The target is a CBS domain-containing protein from Bacteriovoracales.

Target sequence: MSYNNNPIFAIFYKKGAQMNVFDIMSTNPITIGEGKSLKYALELMRENNIRHLPVLKAGKASGILSERDIRFLEGYERVDLEELSVSDAFTDDLYSVSPDESVKSASKLMFENKIGSLLVKKDQDLVGIITWIDILKYVSNN

Starting binder sequence: SEEARRIYRREIARFKRMDVDDKKRAVNFLIKQVRRLYEGRGDREVEALLDEAKRAVRSGDDEAMLYVFRKLLATLLSN

Structure prediction before any mutation:
Amino acid sequence: MSYNNNPIFAIFYKKGAQMNVFDIMSTNPITIGEGKSLKYALELMRENNIRHLPVLKAGKASGILSERDIRFLEGYERVDLEELSVSDAFTDDLYSVSPDESVKSASKLMFENKIGSLLVKKDQDLVGIITWIDILKYVSNN
Amino acid sequence: SEEARRIYRREIARFKRMDVDDKKRAVNFLIKQVRRLYEGRGDREVEALLDEAKRAVRSGDDEAMLYVFRKLLATLLSN
Repeated sequence: MSYNNNPIFAIFYKKGAQMNVFDIMSTNPITIGEGKSLKYALELMRENNIRHLPVLKAGKASGILSERDIRFLEGYERVDLEELSVSDAFTDDLYSVSPDESVKSASKLMFENKIGSLLVKKDQDLVGIITWIDILKYVSNN
Repeated sequence: SEEARRIYRREIARFKRMDVDDKKRAVNFLIKQVRRLYEGRGDREVEALLDEAKRAVRSGDDEAMLYVFRKLLATLLSN
């Protein structure tokens, strides 16, 4: 094995054409409505041992709220997570991919746009979420 | 006021030490707070600032994000 290869990119280069988002994504994601409090969102994440929640606006996936988005706001004085809603914390800058998209292509999209997660959609239906952690789990187990 | 100036300087210093992702979070949060405060007022200057701030977040450019962060923060502190 070449020591000059970036381990993550080398793995995807060798397998990327055959490895799809479906193969590593988190399925049946727990979602949250945009009007829920950030305190409720954090509790939901903790209770389910997850760090990302697809956000629904009028029943449609419109973005992703991460635990870090909430924790960032906790760093400010006088922030009350019960008074702030999911809509206060996440950006509507939504990126999504097909479950058939290659992991290499999805990783490139995440890297180029400096985002940590993508919604996975099939025919406008939310079917999963893929994060850098999902990619790292695969790398660490293979 | 003097308190507002102290808060302003502290928050600018904190912002400069953030990474790009946290800078985007900070600007986006201030966008939401300014929009809520000015909801329904029809303030053209604030609306233009909000549009500029959204572009700065999308670009991820440090100088652009610092510029809009300063203006958004000043807008909030002036109320």

All structures and binding effects described here are computed predictions, not measurements.

How does the starting binder respond to R14L, D19E and K32M together? Its Arg14 grazes target Gly75 and Tyr76, Asp19 grazes target Arg68, and Lys32 hydrogen-bonds to the backbone of target Ser87 while resting on Asp88.

Prediction: The trio is expected to hurt, and the mutant has no reliable bound pose. Losing the lysine's hydrogen bond may contribute, but no change is isolated. The starting binder remains the parent, the best design so far.

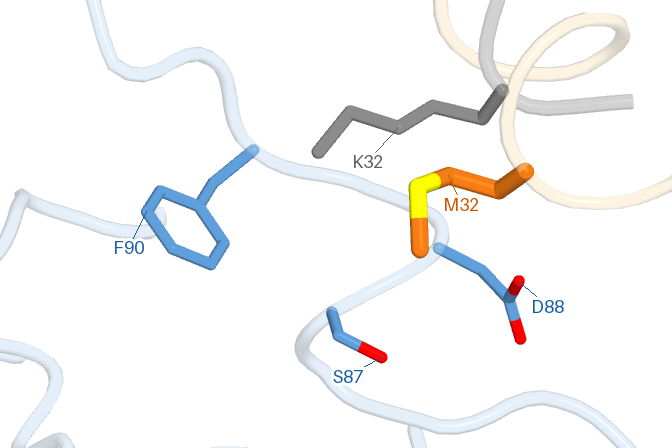
K32M beside target Ser87, Asp88 and Phe90, with the old side chain gray, the new one orange and target residues blue. The close-ups each come from a single predicted structure, whose polar contacts are dashed; the discussion ignores those that don't recur across predictions.

What about K32R alone, replacing the lysine that meets target Ser87 and Asp88?

Prediction: This is expected to hurt, leaving the binder's placement uncertain. Arginine keeps the positive charge, so the site may depend on lysine's slimmer shape and compact tip. Lys32 stays.

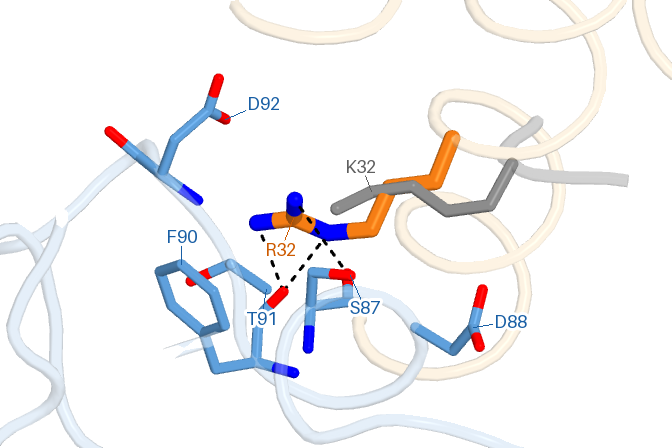
K32R with target Ser87, Asp88, Phe90, Thr91 and Asp92.

What does D19G do in the binder loop, where Asp19 only brushes target Arg68?

Prediction: It is expected to make little difference. Glycine makes no lasting contact, which suggests the aspartate contributes little. The parent is kept.

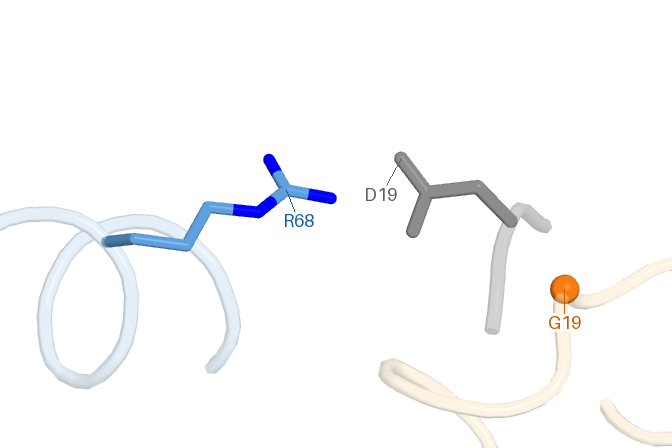
D19G near target Arg68.

How do D21E, G40D and R41E fare? Binder Asp21 skims target Lys114, while the loop residues Gly40 and Arg41 have no steady target partner.

Prediction: Binding is expected to stay about the same. The longer Glu21 lies against Lys114 without a salt bridge, and the loop positions still make no regular contact. None of the changes is adopted.

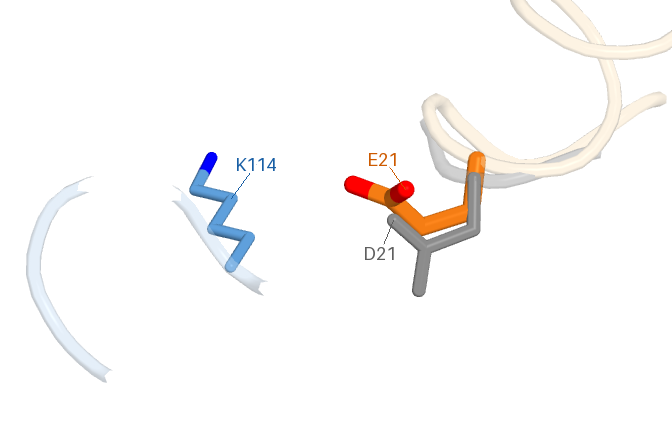
D21E beside target Lys114.

What happens with M18F, where the binder's loop methionine rests on target Phe72?

Prediction: The change is expected to help. Phe18 keeps the Phe72 contact and also reaches target Tyr76, probably because a broad, flat ring covers this aromatic patch better than a flexible chain. This mutant becomes the parent.

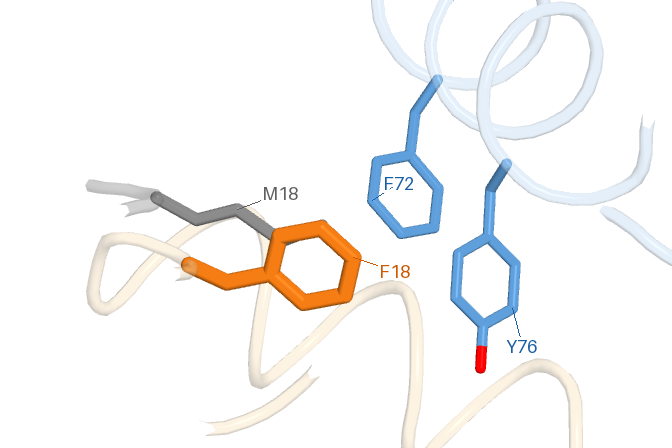
M18F with target Phe72 and Tyr76.

What follows from R25W? Arg25, on the binder's second helix, lies against target Arg68 and Phe72 and forms a salt bridge with Asp69, despite the like charge of Arg68 nearby.

Prediction: Tryptophan is expected to hurt badly, and no dependable pose emerges. Its ring offers surface for packing but cannot pair with the charge of Asp69, a likely cause. The parent keeps Arg25.

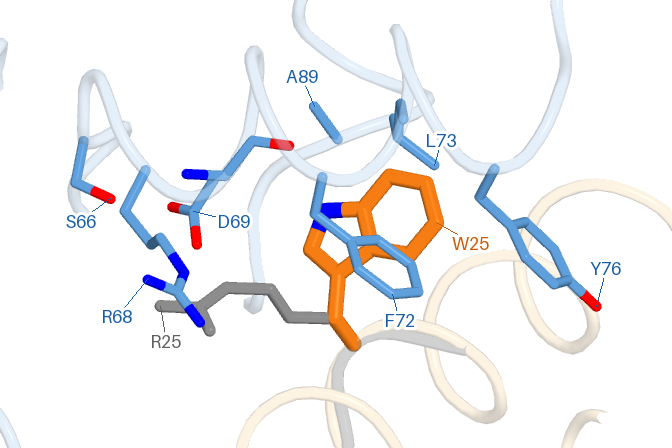
R25W laid onto the parent's pose, with target Arg68, Asp69, Phe72 and their neighbours.

And R25N, which puts a small polar residue in place of the arginine touching target Arg68, Asp69 and Phe72?

Prediction: This too is expected to hurt greatly, with no convincing docked arrangement. Asparagine is short and neutral, so it presumably supplies neither the salt bridge nor the packing. It is discarded.

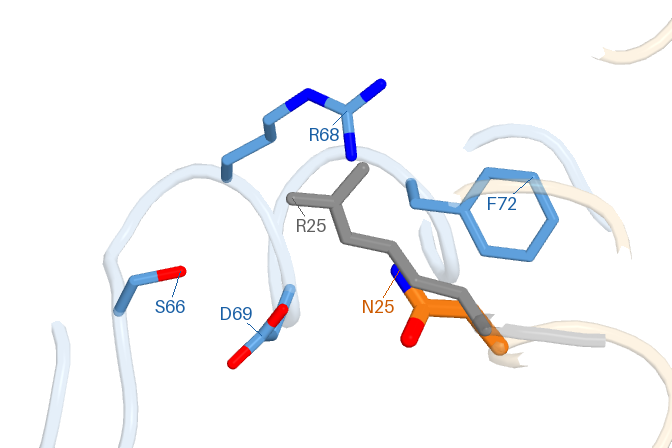
R25N with target Ser66, Arg68, Asp69 and Phe72.

What is the effect of R36Q, where the binder's arginine forms a salt bridge with target Asp88?

Prediction: The change is expected to hurt. Gln36 hardly reaches Asp88, and binder Asn28 loses a hydrogen bond to the backbone of target Phe90. The charge pair may help hold this stretch of helix in place, and Arg36 is retained.

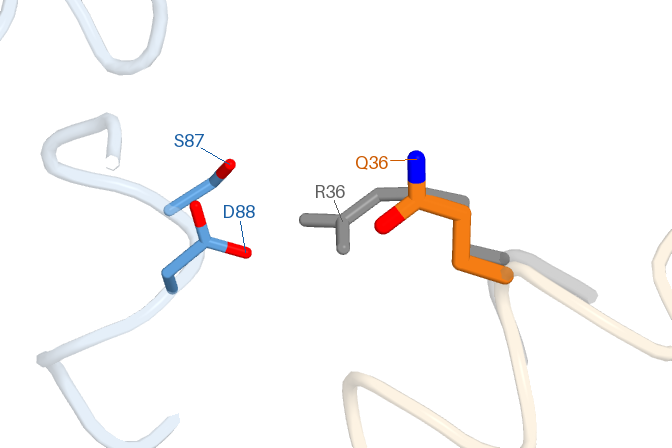
R36Q near target Ser87 and Asp88.

How does a mutant with D21P, A26R and Q33E behave? Binder Ala26 sits against target Phe72, while Asp21 and Gln33 lightly touch target Lys114 and Asp88, respectively.

Prediction: The set is expected to hurt severely and is dropped, with no trustworthy pose. Proline could disturb the helix, arginine could crowd Phe72, and glutamate could repel Asp88, but their effects cannot be separated.

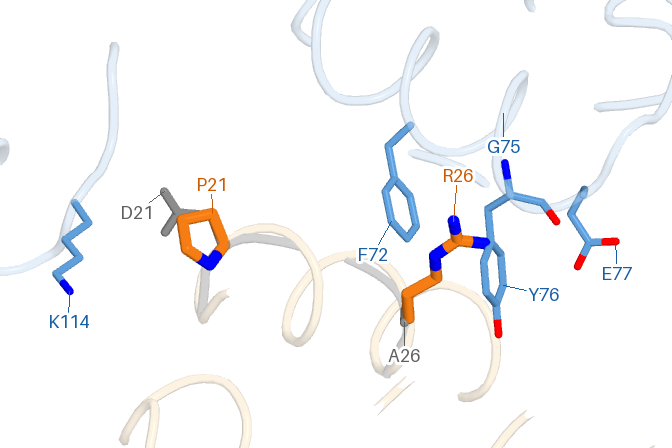
A26R and D21P laid onto the parent's pose, with target Phe72, Gly75, Tyr76, Glu77 and Lys114.

What comes of E11D, R25D and F29W? Binder Glu11 grazes target Tyr76, Arg25 pairs with target Asp69 beside Arg68 and Phe72, and Phe29 nestles against target Leu73, Glu77 and Asp88.

Prediction: Together they are expected to hurt a great deal, and the binding pose is unresolved. Asp25 would face Asp69 with a like charge, which fits the other losses at that position, though the accompanying changes may matter too. The parent stands.

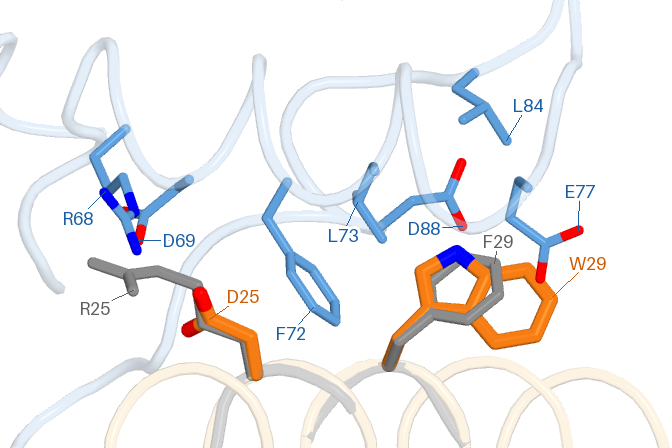
F29W and R25D laid onto the parent's pose, with target residues including Asp69, Phe72, Leu73 and Asp88.

What about N28V? The binder's asparagine hydrogen-bonds to the backbone of target Phe90 and leans on Thr91.

Prediction: Valine is expected to hurt. It still touches Thr91, and binder Asp19 gains a salt bridge with target Arg68, but the backbone hydrogen bond is gone. Exposed backbone probably needs a polar partner here, so Asn28 stays.

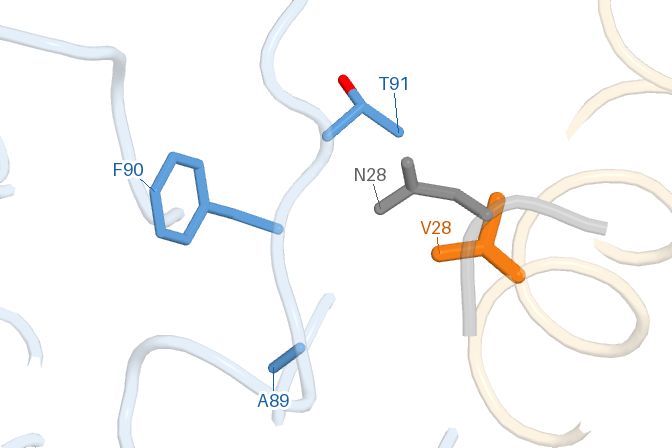
N28V with target Ala89, Phe90 and Thr91.

How does A26Y play out, enlarging the binder alanine that touches target Phe72?

Prediction: The change is expected to hurt and is not kept. Tyr26 contacts target Phe72 and Tyr76 and hydrogen-bonds to the latter, yet binder Asn28 loses its hold on target Phe90 and Thr91. The bulky ring may shift the helix, costing more than it gains.

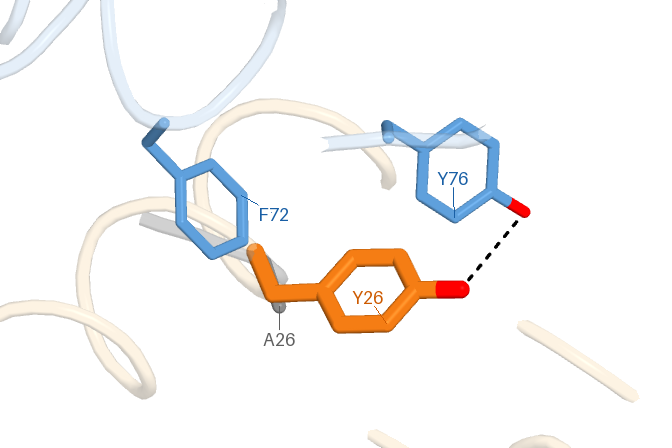
A26Y beside target Phe72 and Tyr76.

What do F18N, D19F and F29V do together? Binder Phe18 covers target Phe72 and Tyr76, Asp19 has no steady partner, and Phe29 meets target Leu73, Glu77 and Asp88.

Prediction: They are expected to hurt heavily, and the mutant cannot be placed with confidence. Removing both interface rings plausibly strips away much of the nonpolar packing, although no single change can be blamed. The parent is unchanged.

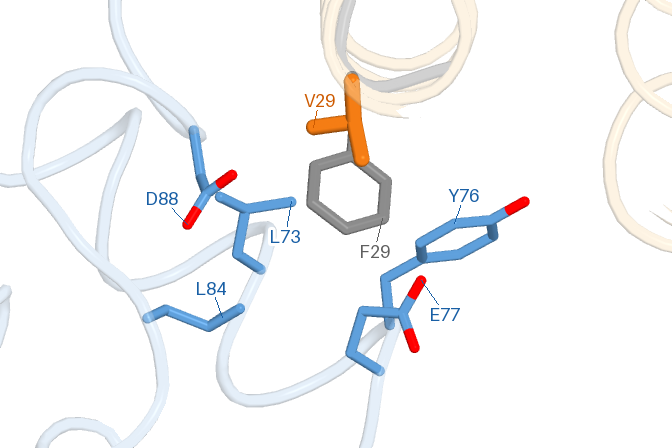
F29V laid onto the parent's pose, with target Leu73, Tyr76, Glu77, Leu84 and Asp88.

What does F29Y do, adding a hydroxyl to the binder ring that lies against target Leu73, Glu77 and Asp88?

Prediction: This is expected to help. Tyr29 keeps those contacts, adds target Tyr76 and hydrogen-bonds to Glu77, although binder Asn28 no longer rests on target Thr91. A ring with a polar tip seems suited to this partly oily, partly acidic site. The mutant is the new parent.

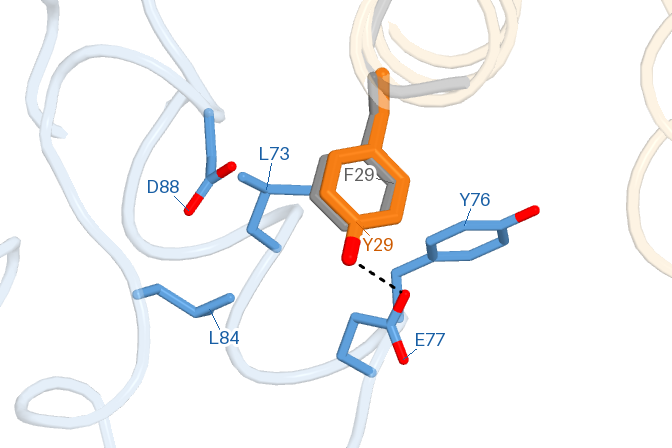
F29Y with target Leu73, Tyr76, Glu77, Leu84 and Asp88.

How do R10S, V57I and F69Y fare? In the current parent, Arg10 and Val57 have no steady target contact, and Phe69, on the fourth helix, just brushes target Tyr76.

Prediction: The combination is expected to help, and all three changes pass into the parent. Binder Tyr69 hydrogen-bonds to target Tyr76, while Ser10 and Ile57 make no lasting contact. The new bond is a plausible reason, but F69Y is not tested alone.

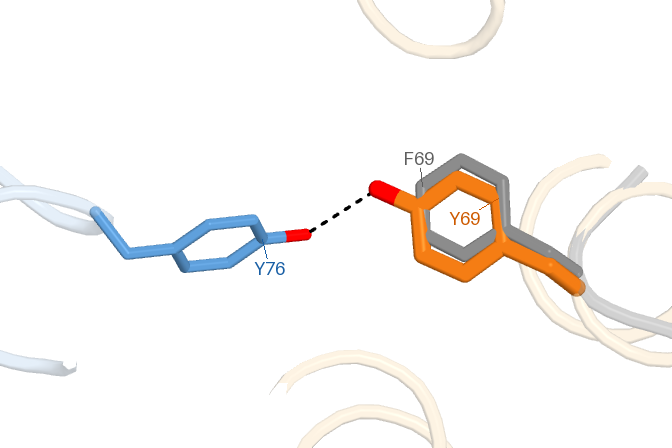
F69Y beside target Tyr76.

What happens with R25Y, where the binder's arginine still lies on target Arg68 and Phe72 and pairs with Asp69?

Prediction: Tyrosine is expected to hurt sharply. It rests against all three residues, and binder Asp21 picks up a salt bridge with Arg68, but the charge pair with Asp69 disappears. Packing apparently cannot replace that pairing, so Arg25 remains.

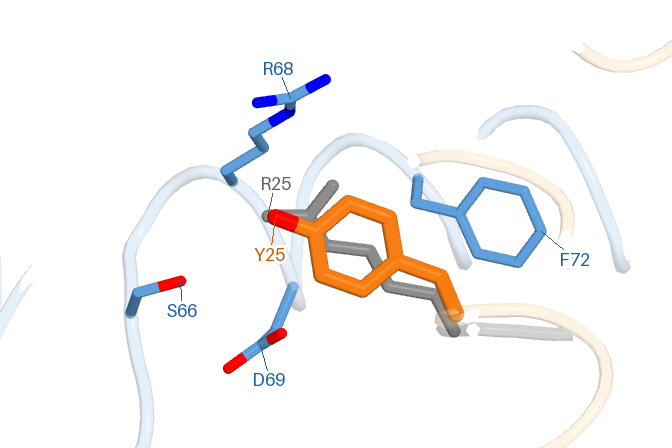
R25Y with target Ser66, Arg68, Asp69 and Phe72.

And Y29Q? The binder's tyrosine contacts target Leu73, Tyr76, Glu77 and Asp88, with a hydrogen bond to Glu77.

Prediction: Glutamine is expected to hurt substantially, leaving no credible pose. It can form hydrogen bonds but lacks the ring, which suggests that aromatic packing is central here. The parent keeps Tyr29.

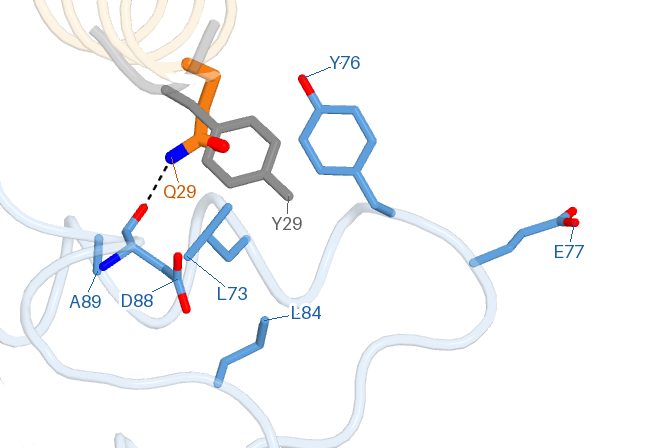
Y29Q with target Leu73, Tyr76, Glu77, Leu84, Asp88 and Ala89.

The best design overall carries R10S, M18F, F29Y, V57I and F69Y. It has a confidently modelled interface and is predicted to bind far better than the starting binder.

Final binder sequence: SEEARRIYRSEIARFKRFDVDDKKRAVNYLIKQVRRLYEGRGDREVEALLDEAKRAIRSGDDEAMLYVYRKLLATLLSN

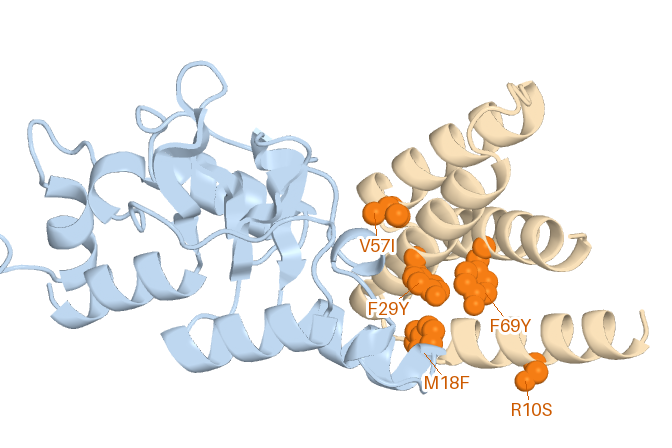
The final complex, with the target pale blue, the binder pale orange and side chains that differ from the start as orange spheres.

So what does this target want from a binder? The predictions favor aromatic rings against the target helix bearing Phe72, Leu73 and Tyr76: phenylalanine at binder position 18, and tyrosine at 29, where the hydroxyl also reaches target Glu77. Tyrosine at binder position 69 offers a hydrogen bond to target Tyr76, though its benefit is seen only alongside other changes.

They also favor specific polar partners around that patch. Binder Arg25 pairs with target Asp69, and binder Arg36 with target Asp88. In the final model, binder Asn28 hydrogen-bonds to the backbone of target Ala89 and Phe90, while binder Lys32 meets the Phe90 backbone and forms a salt bridge with target Asp92.

On the binder, the predictions argue against giving up Arg25 or Arg36, swapping Lys32 even for arginine, making position 28 nonpolar, or removing the ring at 29. They favor keeping position 26 small, since added contacts there come at the expense of others along the helix.